The starting design is a 94-residue minibinder that lays its strands and adjoining loops against a bacterial cyclophilin-like domain.

Target sequence: MKILLKTASTTLAATLLDTPTARDLFAQLPLTLDLNDYAGTEKIAYLPRKLTTHDAPAGSDPELGSVAYYAPWGNLALFYKDFGYSRGLILLGSIEGDAIATLARLPNGKLTLERAGSPSDRSEPDCLGAE

Starting design: GNVLKKPPKTAEDALALLKESGVDVSKIKSIAIERNGKVLVVHYKGYYVLLADPFGIFQVWVEKEDEVGEFELIFERKSAQEAFNAMVKFMKEQ

On one side, binder R35 forms a salt bridge with target E42, and binder F55 rests against target Y38 and I44. In the middle, several binder side chains, including W61, gather around target P72 and W73. Binder Y48 and E63 meet target R87, while the loop from binder V68 to F71 runs past target T53, A58 and A71.

Every structure and outcome here comes from computation, with no affinity measured. Substitutions always refer to the binder, and each mutant is compared with the working design, the best one up to that point.

What does W61L do in the fourth strand?

Result: It is expected to enhance affinity greatly, and becomes the working design. Tryptophan lies against target P72 and W73, whereas leucine keeps only P72. Binder F71 also gains a backbone hydrogen bond to target K50. The smaller hydrophobic side chain may relieve crowding and let the surfaces settle together.

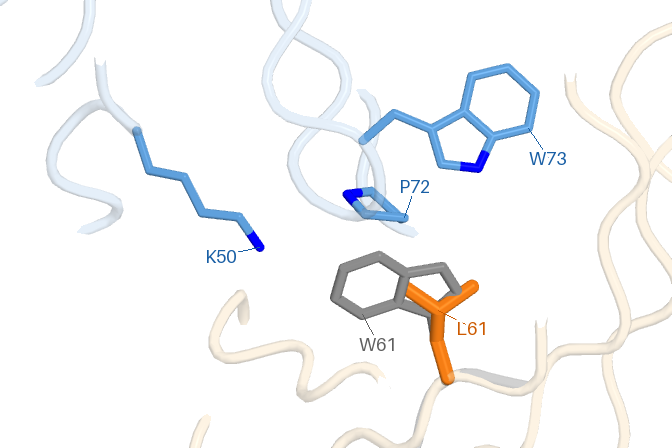
W61L near target K50, P72 and W73, with the old side chain gray, the new one orange and target residues blue. Throughout, dashed lines are the polar contacts of just the one model drawn; only those that persist from model to model count as bonds in the text.

How do E34K, P54D and E63I fare together?

Result: The mutant falls far behind in the prediction, with no reliable placement on the target. E63I removes a salt bridge to target R87, E34K reverses a charge beside target S86 and R87, and P54D puts an acid against target W73. Any of these could be responsible.

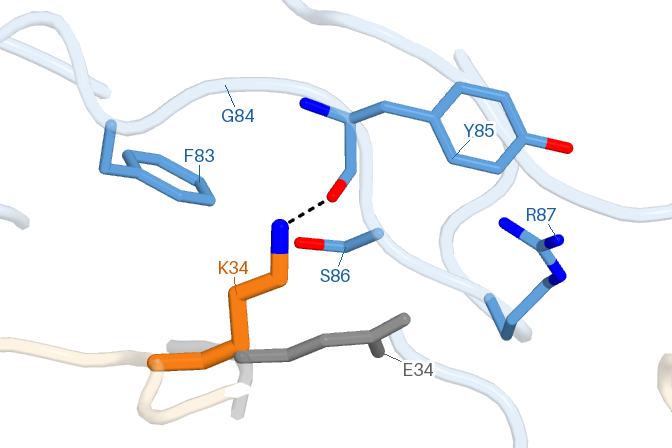
E34K beside target F83, Y85, S86 and R87.

What happens with E34H, N36I, L61M and E70D?

Result: Binding is much less likely, by the model, which cannot settle on an arrangement. Binder E34 and E70 hydrogen-bond to the target's R87 backbone and T53 respectively, and their replacements may not reach. The changes at N36, a marginal contact, and L61, against target P72, cannot be judged separately.

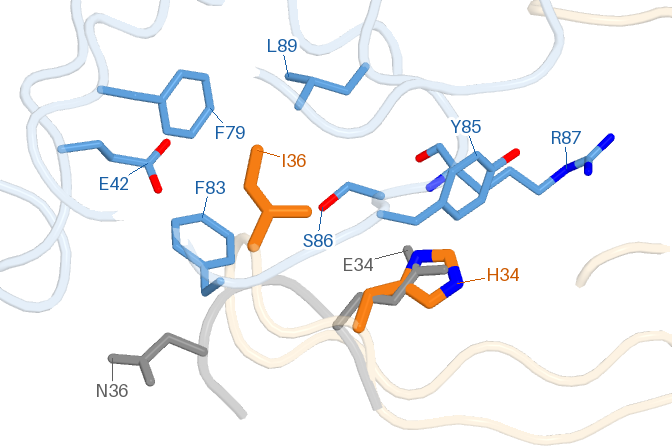
N36I and E34H, overlaid on the earlier pose, near target E42, F83, S86 and R87.

What about V41A, L50Y, P54R and F55Y?

Result: The predicted effect is strongly negative. Binder R54 adds a hydrogen bond to target Y46, and Y55 adds one to the backbone of target D37. However, position 50 shifts from target P72 to R87, position 41 loses its faint contact, and binder A52 leaves target W73. New hydrogen bonds alone do not ensure a better interface.

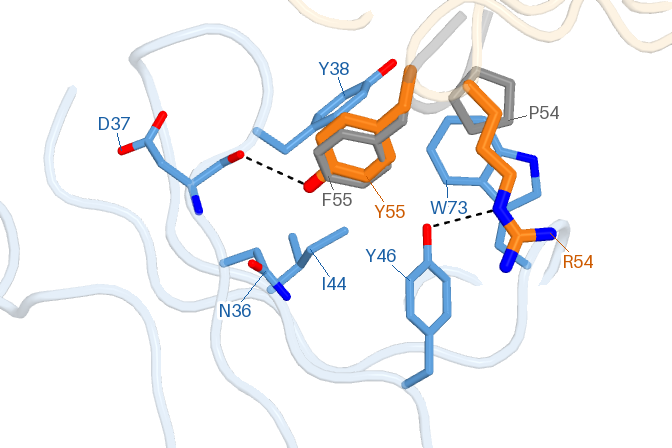
F55Y and P54R with target D37, Y38, I44, Y46 and W73.

How does the model treat R35L, L50K and F71L?

Result: It expects sharply reduced affinity and finds no dependable pose. Leucine cannot reproduce binder R35's salt bridge to target E42. The other substitutions bring a charge next to target P72 and remove an aromatic ring from it, so all three are plausible causes.

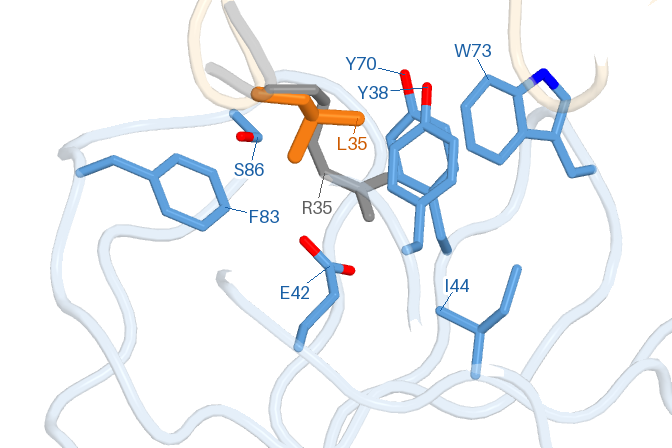
R35L, superimposed on the earlier pose, among target Y38, E42, Y70 and F83.

And R35N, Y48E and F55K?

Result: This mutant comes out far behind in the prediction, its position uncertain. It gives up the arginine facing target E42, the tyrosine that hydrogen-bonds to target R87, and the ring against target Y38 and I44. Lysine seems a poor match for that last, hydrophobic patch.

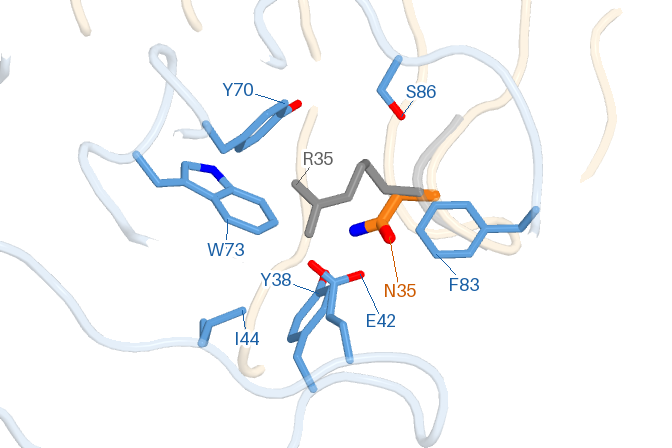
R35N, placed on the earlier pose, near target Y38, E42, Y70 and F83.

What does G69F do in the loop?

Result: It is expected to reduce affinity. Glycine only grazes the target, while phenylalanine fills a pocket lined by target T53, A56, P57, A58, A71, G88 and I90. Meanwhile, binder L50 leaves target P72, and hydrogen bonds to target T53 and K50 disappear. Accommodating the ring may cost more here than it returns.

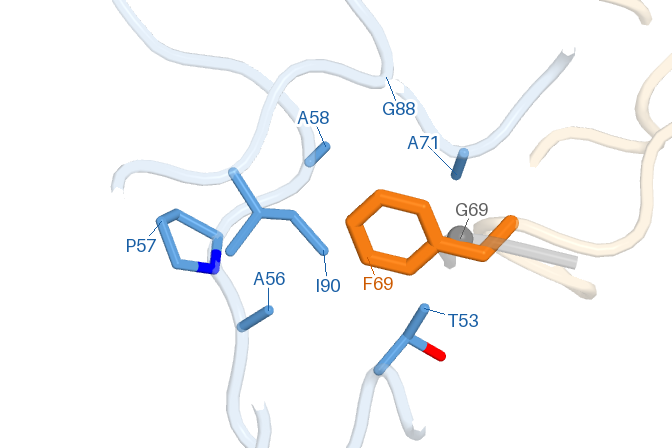
G69F among target T53, A56, P57, A58, A71, G88 and I90.

How does F71Y compare?

Result: The prediction is essentially unchanged, and the working design keeps phenylalanine. Both rings contact target A71, P72 and G88, and the backbone bond to target K50 persists. The added hydroxyl finds no partner on the target.

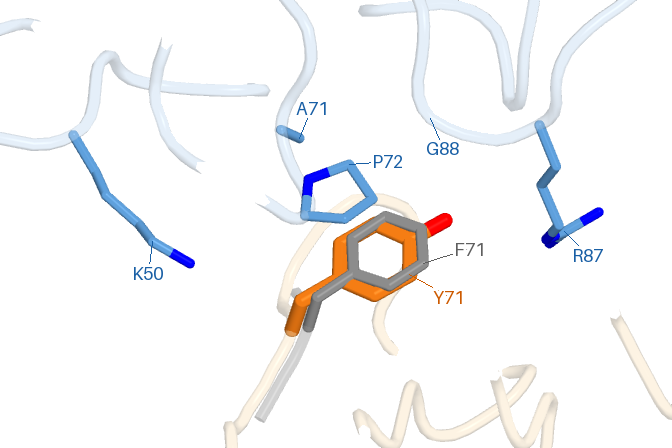
F71Y beside target K50, A71, P72 and G88.

What follows from R35Y, F55L and F71A?

Result: A large drop in affinity is predicted. Binder Y35 hydrogen-bonds to target E42 but cannot pair charges with it. L55 loses target Y38 and I44, and alanine at 71 keeps P72 as its only packing partner. Binder E34 and D53 also lose their hydrogen bonds, which new contacts around target W73 apparently cannot offset.

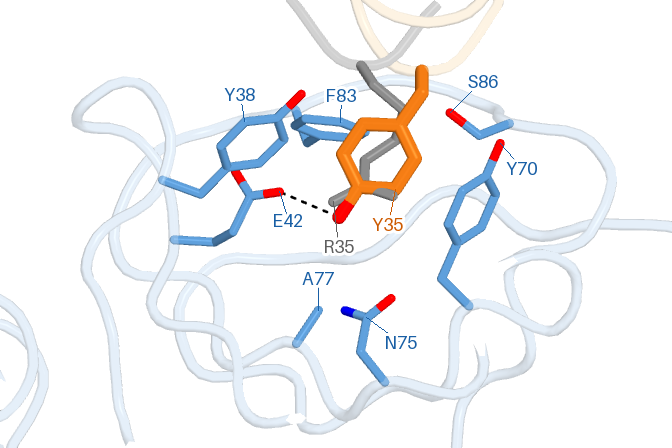
R35Y with target Y38, E42, Y70 and F83.

Where do E34R, R35W, F55L and L61F lead?

Result: The mutant is far less likely to bind, by the model, and has no convincing pose. It again lacks the salt bridge to target E42 and the ring on target Y38 and I44. It also reverses the charge at 34 and restores bulk at 61, leaving the cause unresolved.

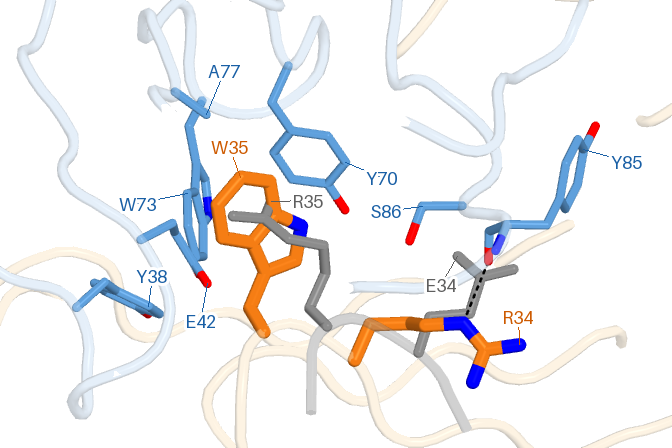
R35W and E34R near target Y38, E42, Y70, Y85 and S86.

What happens when V25I, P54R and G69F are combined?

Result: The predicted effect is positive, and all three enter the working design. Binder F69 occupies the same pocket as before. R54 keeps proline's contact with target W73 and adds packing and a hydrogen bond with target Y46, while I25 makes no lasting contact. Since G69F alone is unfavorable, its companions evidently matter, perhaps because R54 steadies the other end of the interface.

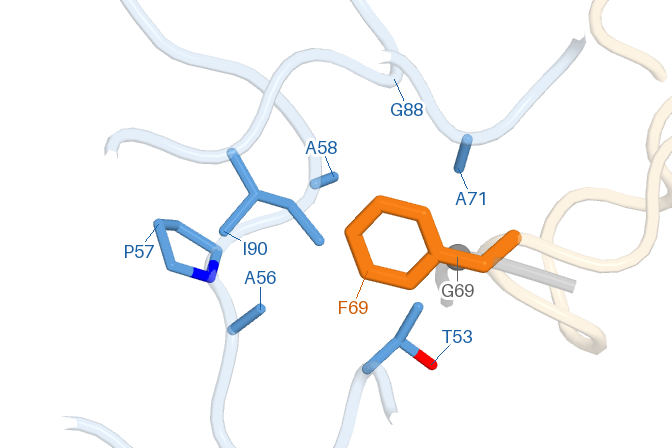
G69F with target T53, A56, P57, A58, A71 and I90.

What is the effect of K38Q?

Result: The prediction is about level, so lysine stays. Either side chain lies along target Y38 and A39, suggesting that this contact does not need a positive charge.

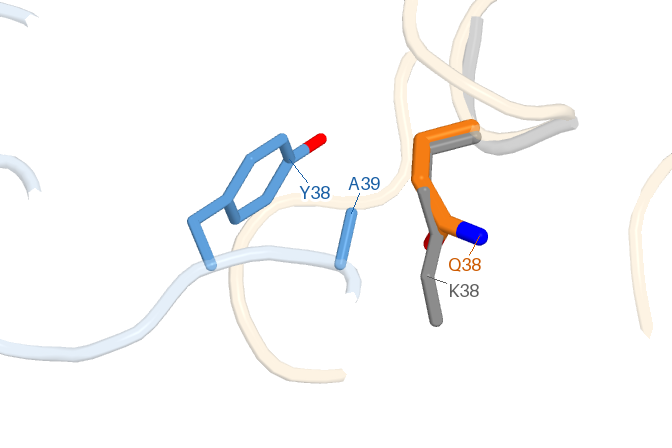
K38Q next to target Y38 and A39.

How about D53E, F55V and E63R?

Result: Affinity is expected to fall steeply, and no trustworthy complex emerges. Binder D53 bonds to target Y38 through its backbone, so that change is hard to interpret. Valine offers less cover for target Y38 and I44, and E63R turns an attraction to target R87 into a likely repulsion.

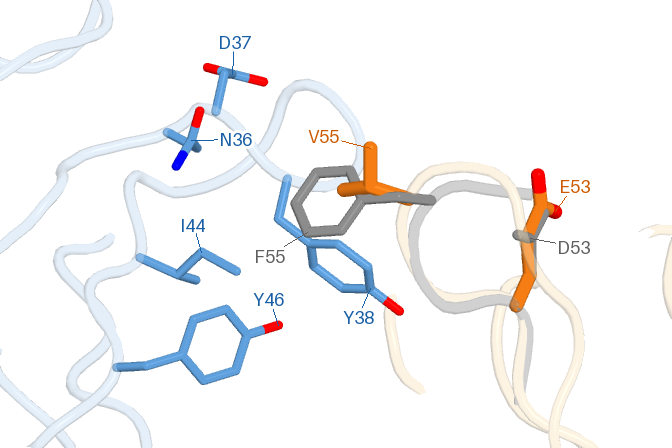
F55V and D53E near target N36, D37, Y38, I44 and Y46.

What do K38S, L50Q and F69L change?

Result: They put the design far behind in the prediction. Binder S38 gains a hydrogen bond to target Y38 but loses target A39, and Q50 only brushes the surface. L69 no longer reaches target P57 or A71, so incomplete filling of the pocket may contribute.

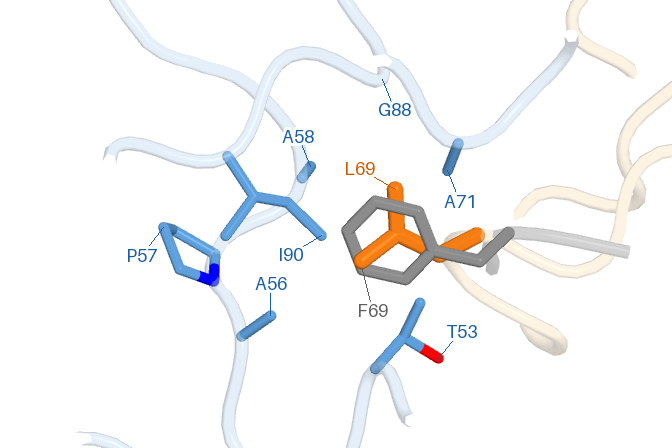
F69L among target T53, A56, P57, A58, A71 and I90.

How do N2S, V39I, L50W and F71Y fare?

Result: Binding is more likely, by the model, and all four are carried forward. Binder W50 turns a glancing contact into a hydrogen bond with target Y70 and packing against target P72 and R87. I39 sits more firmly on target Y38 and Y70, Y71 lies on target A71 and P72, and S2 has no stable contact. With F71Y neutral earlier, the fuller packing at 39 and 50 is a plausible, though unisolated, explanation.

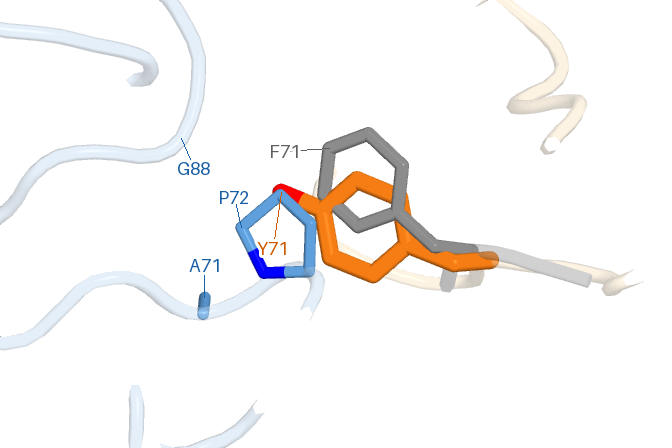
F71Y beside target A71, P72 and G88.

What comes of A52V, D53E, F69Y and Y71K?

Result: The predicted effect is heavily negative, and the binder cannot be placed with confidence. Valine may crowd target W73, and lysine replaces a ring resting on target A71 and P72. The longer acid at 53 and the hydroxyl at 69 could also contribute.

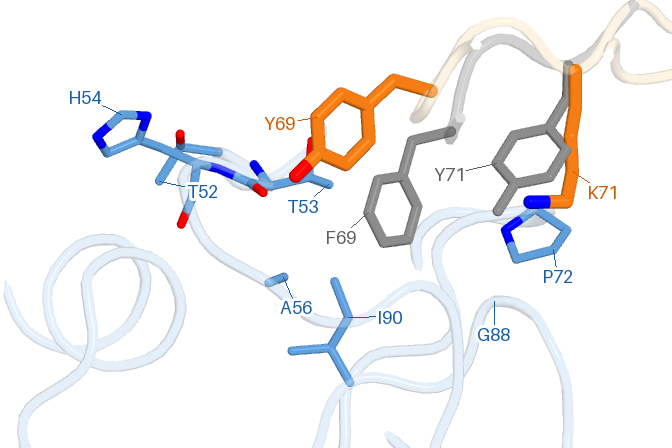
F69Y and Y71K, overlaid on the earlier pose, near target T53, A56, P72 and I90.

What does F69I do by itself?

Result: It comes out behind in the prediction. Isoleucine merely skims target T53, giving up the rest of phenylalanine's pocket, and binder V68 loses target A58. The shorter, branched side chain seems unable to reach in.

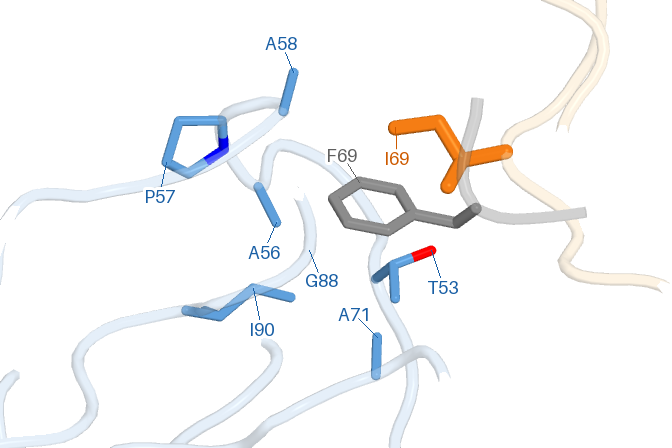
F69I with target T53, A56, P57, A58, A71 and I90.

And E34W by itself?

Result: It is expected to reduce affinity substantially. Tryptophan lies against target Y85 and S86 but loses glutamate's hydrogen bond to that serine. This edge appears to value a polar partner above extra hydrophobic surface.

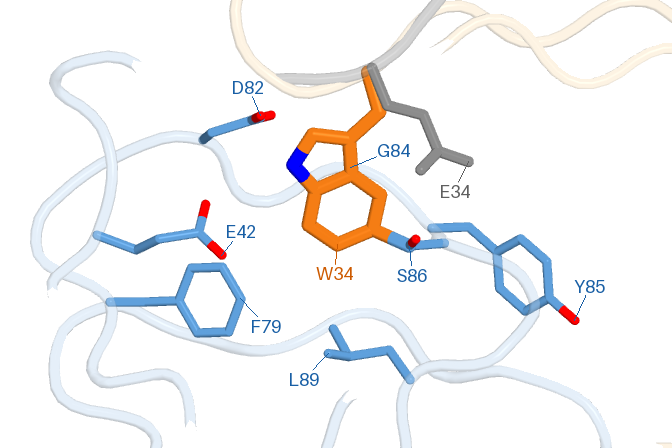
E34W near target F79, Y85, S86 and L89.

What happens with E34T, L61S and F69Y?

Result: The model rates this mutant much less likely to bind. Binder Y69 keeps the pocket contacts and adds a hydrogen bond to the backbone of target P57. However, T34 loses target S86, S61 makes no lasting contact, and binder A52 leaves target W73. These losses may outweigh anything the tyrosine offers.

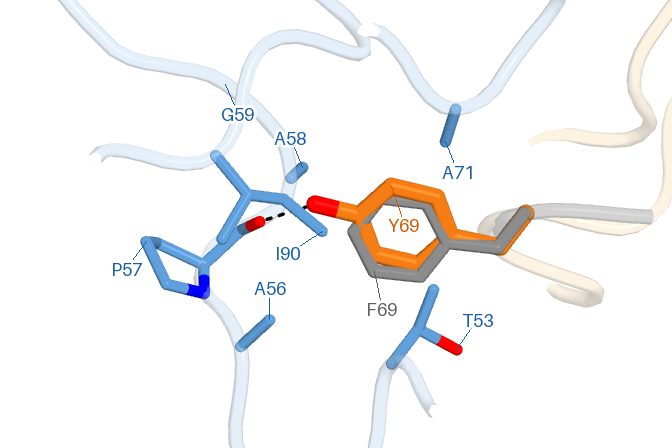
F69Y among target T53, A56, P57, A58, A71 and I90.

The best design overall carries N2S, V25I, V39I, L50W, P54R, W61L, G69F and F71Y. It comes out far ahead of the start in the prediction, with a confidently modelled interface.

Final design: GSVLKKPPKTAEDALALLKESGVDISKIKSIAIERNGKILVVHYKGYYVWLADRFGIFQVLVEKEDEVFEYELIFERKSAQEAFNAMVKFMKEQ

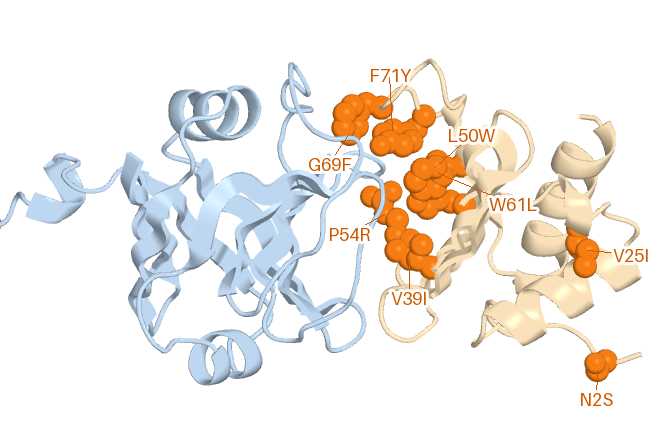
The final complex, with the target pale blue, the binder pale orange and side chains that differ from the start as orange spheres.

For this target, the predictions favor hydrophobic packing bordered by matched polar partners. The preferred packing uses isoleucine at binder position 39 and phenylalanine at 55 around target Y38, tryptophan at 50 and an aromatic ring at 71 against target P72, and leucine rather than tryptophan at 61. Phenylalanine at 69 suits the pocket between target T53 and I90, though only in a supportive background.

Among polar contacts, they favor binder E34 for target S86, R35 for target E42, R54 for target Y46, and Y48 and E63 for target R87. Binder position 38 accepts lysine or glutamine. The predictions argue most directly against tryptophan at 34 and isoleucine at 69. Mutants that break the salt bridges or remove the ring at 55 also fare poorly, although those substitutions always come with others.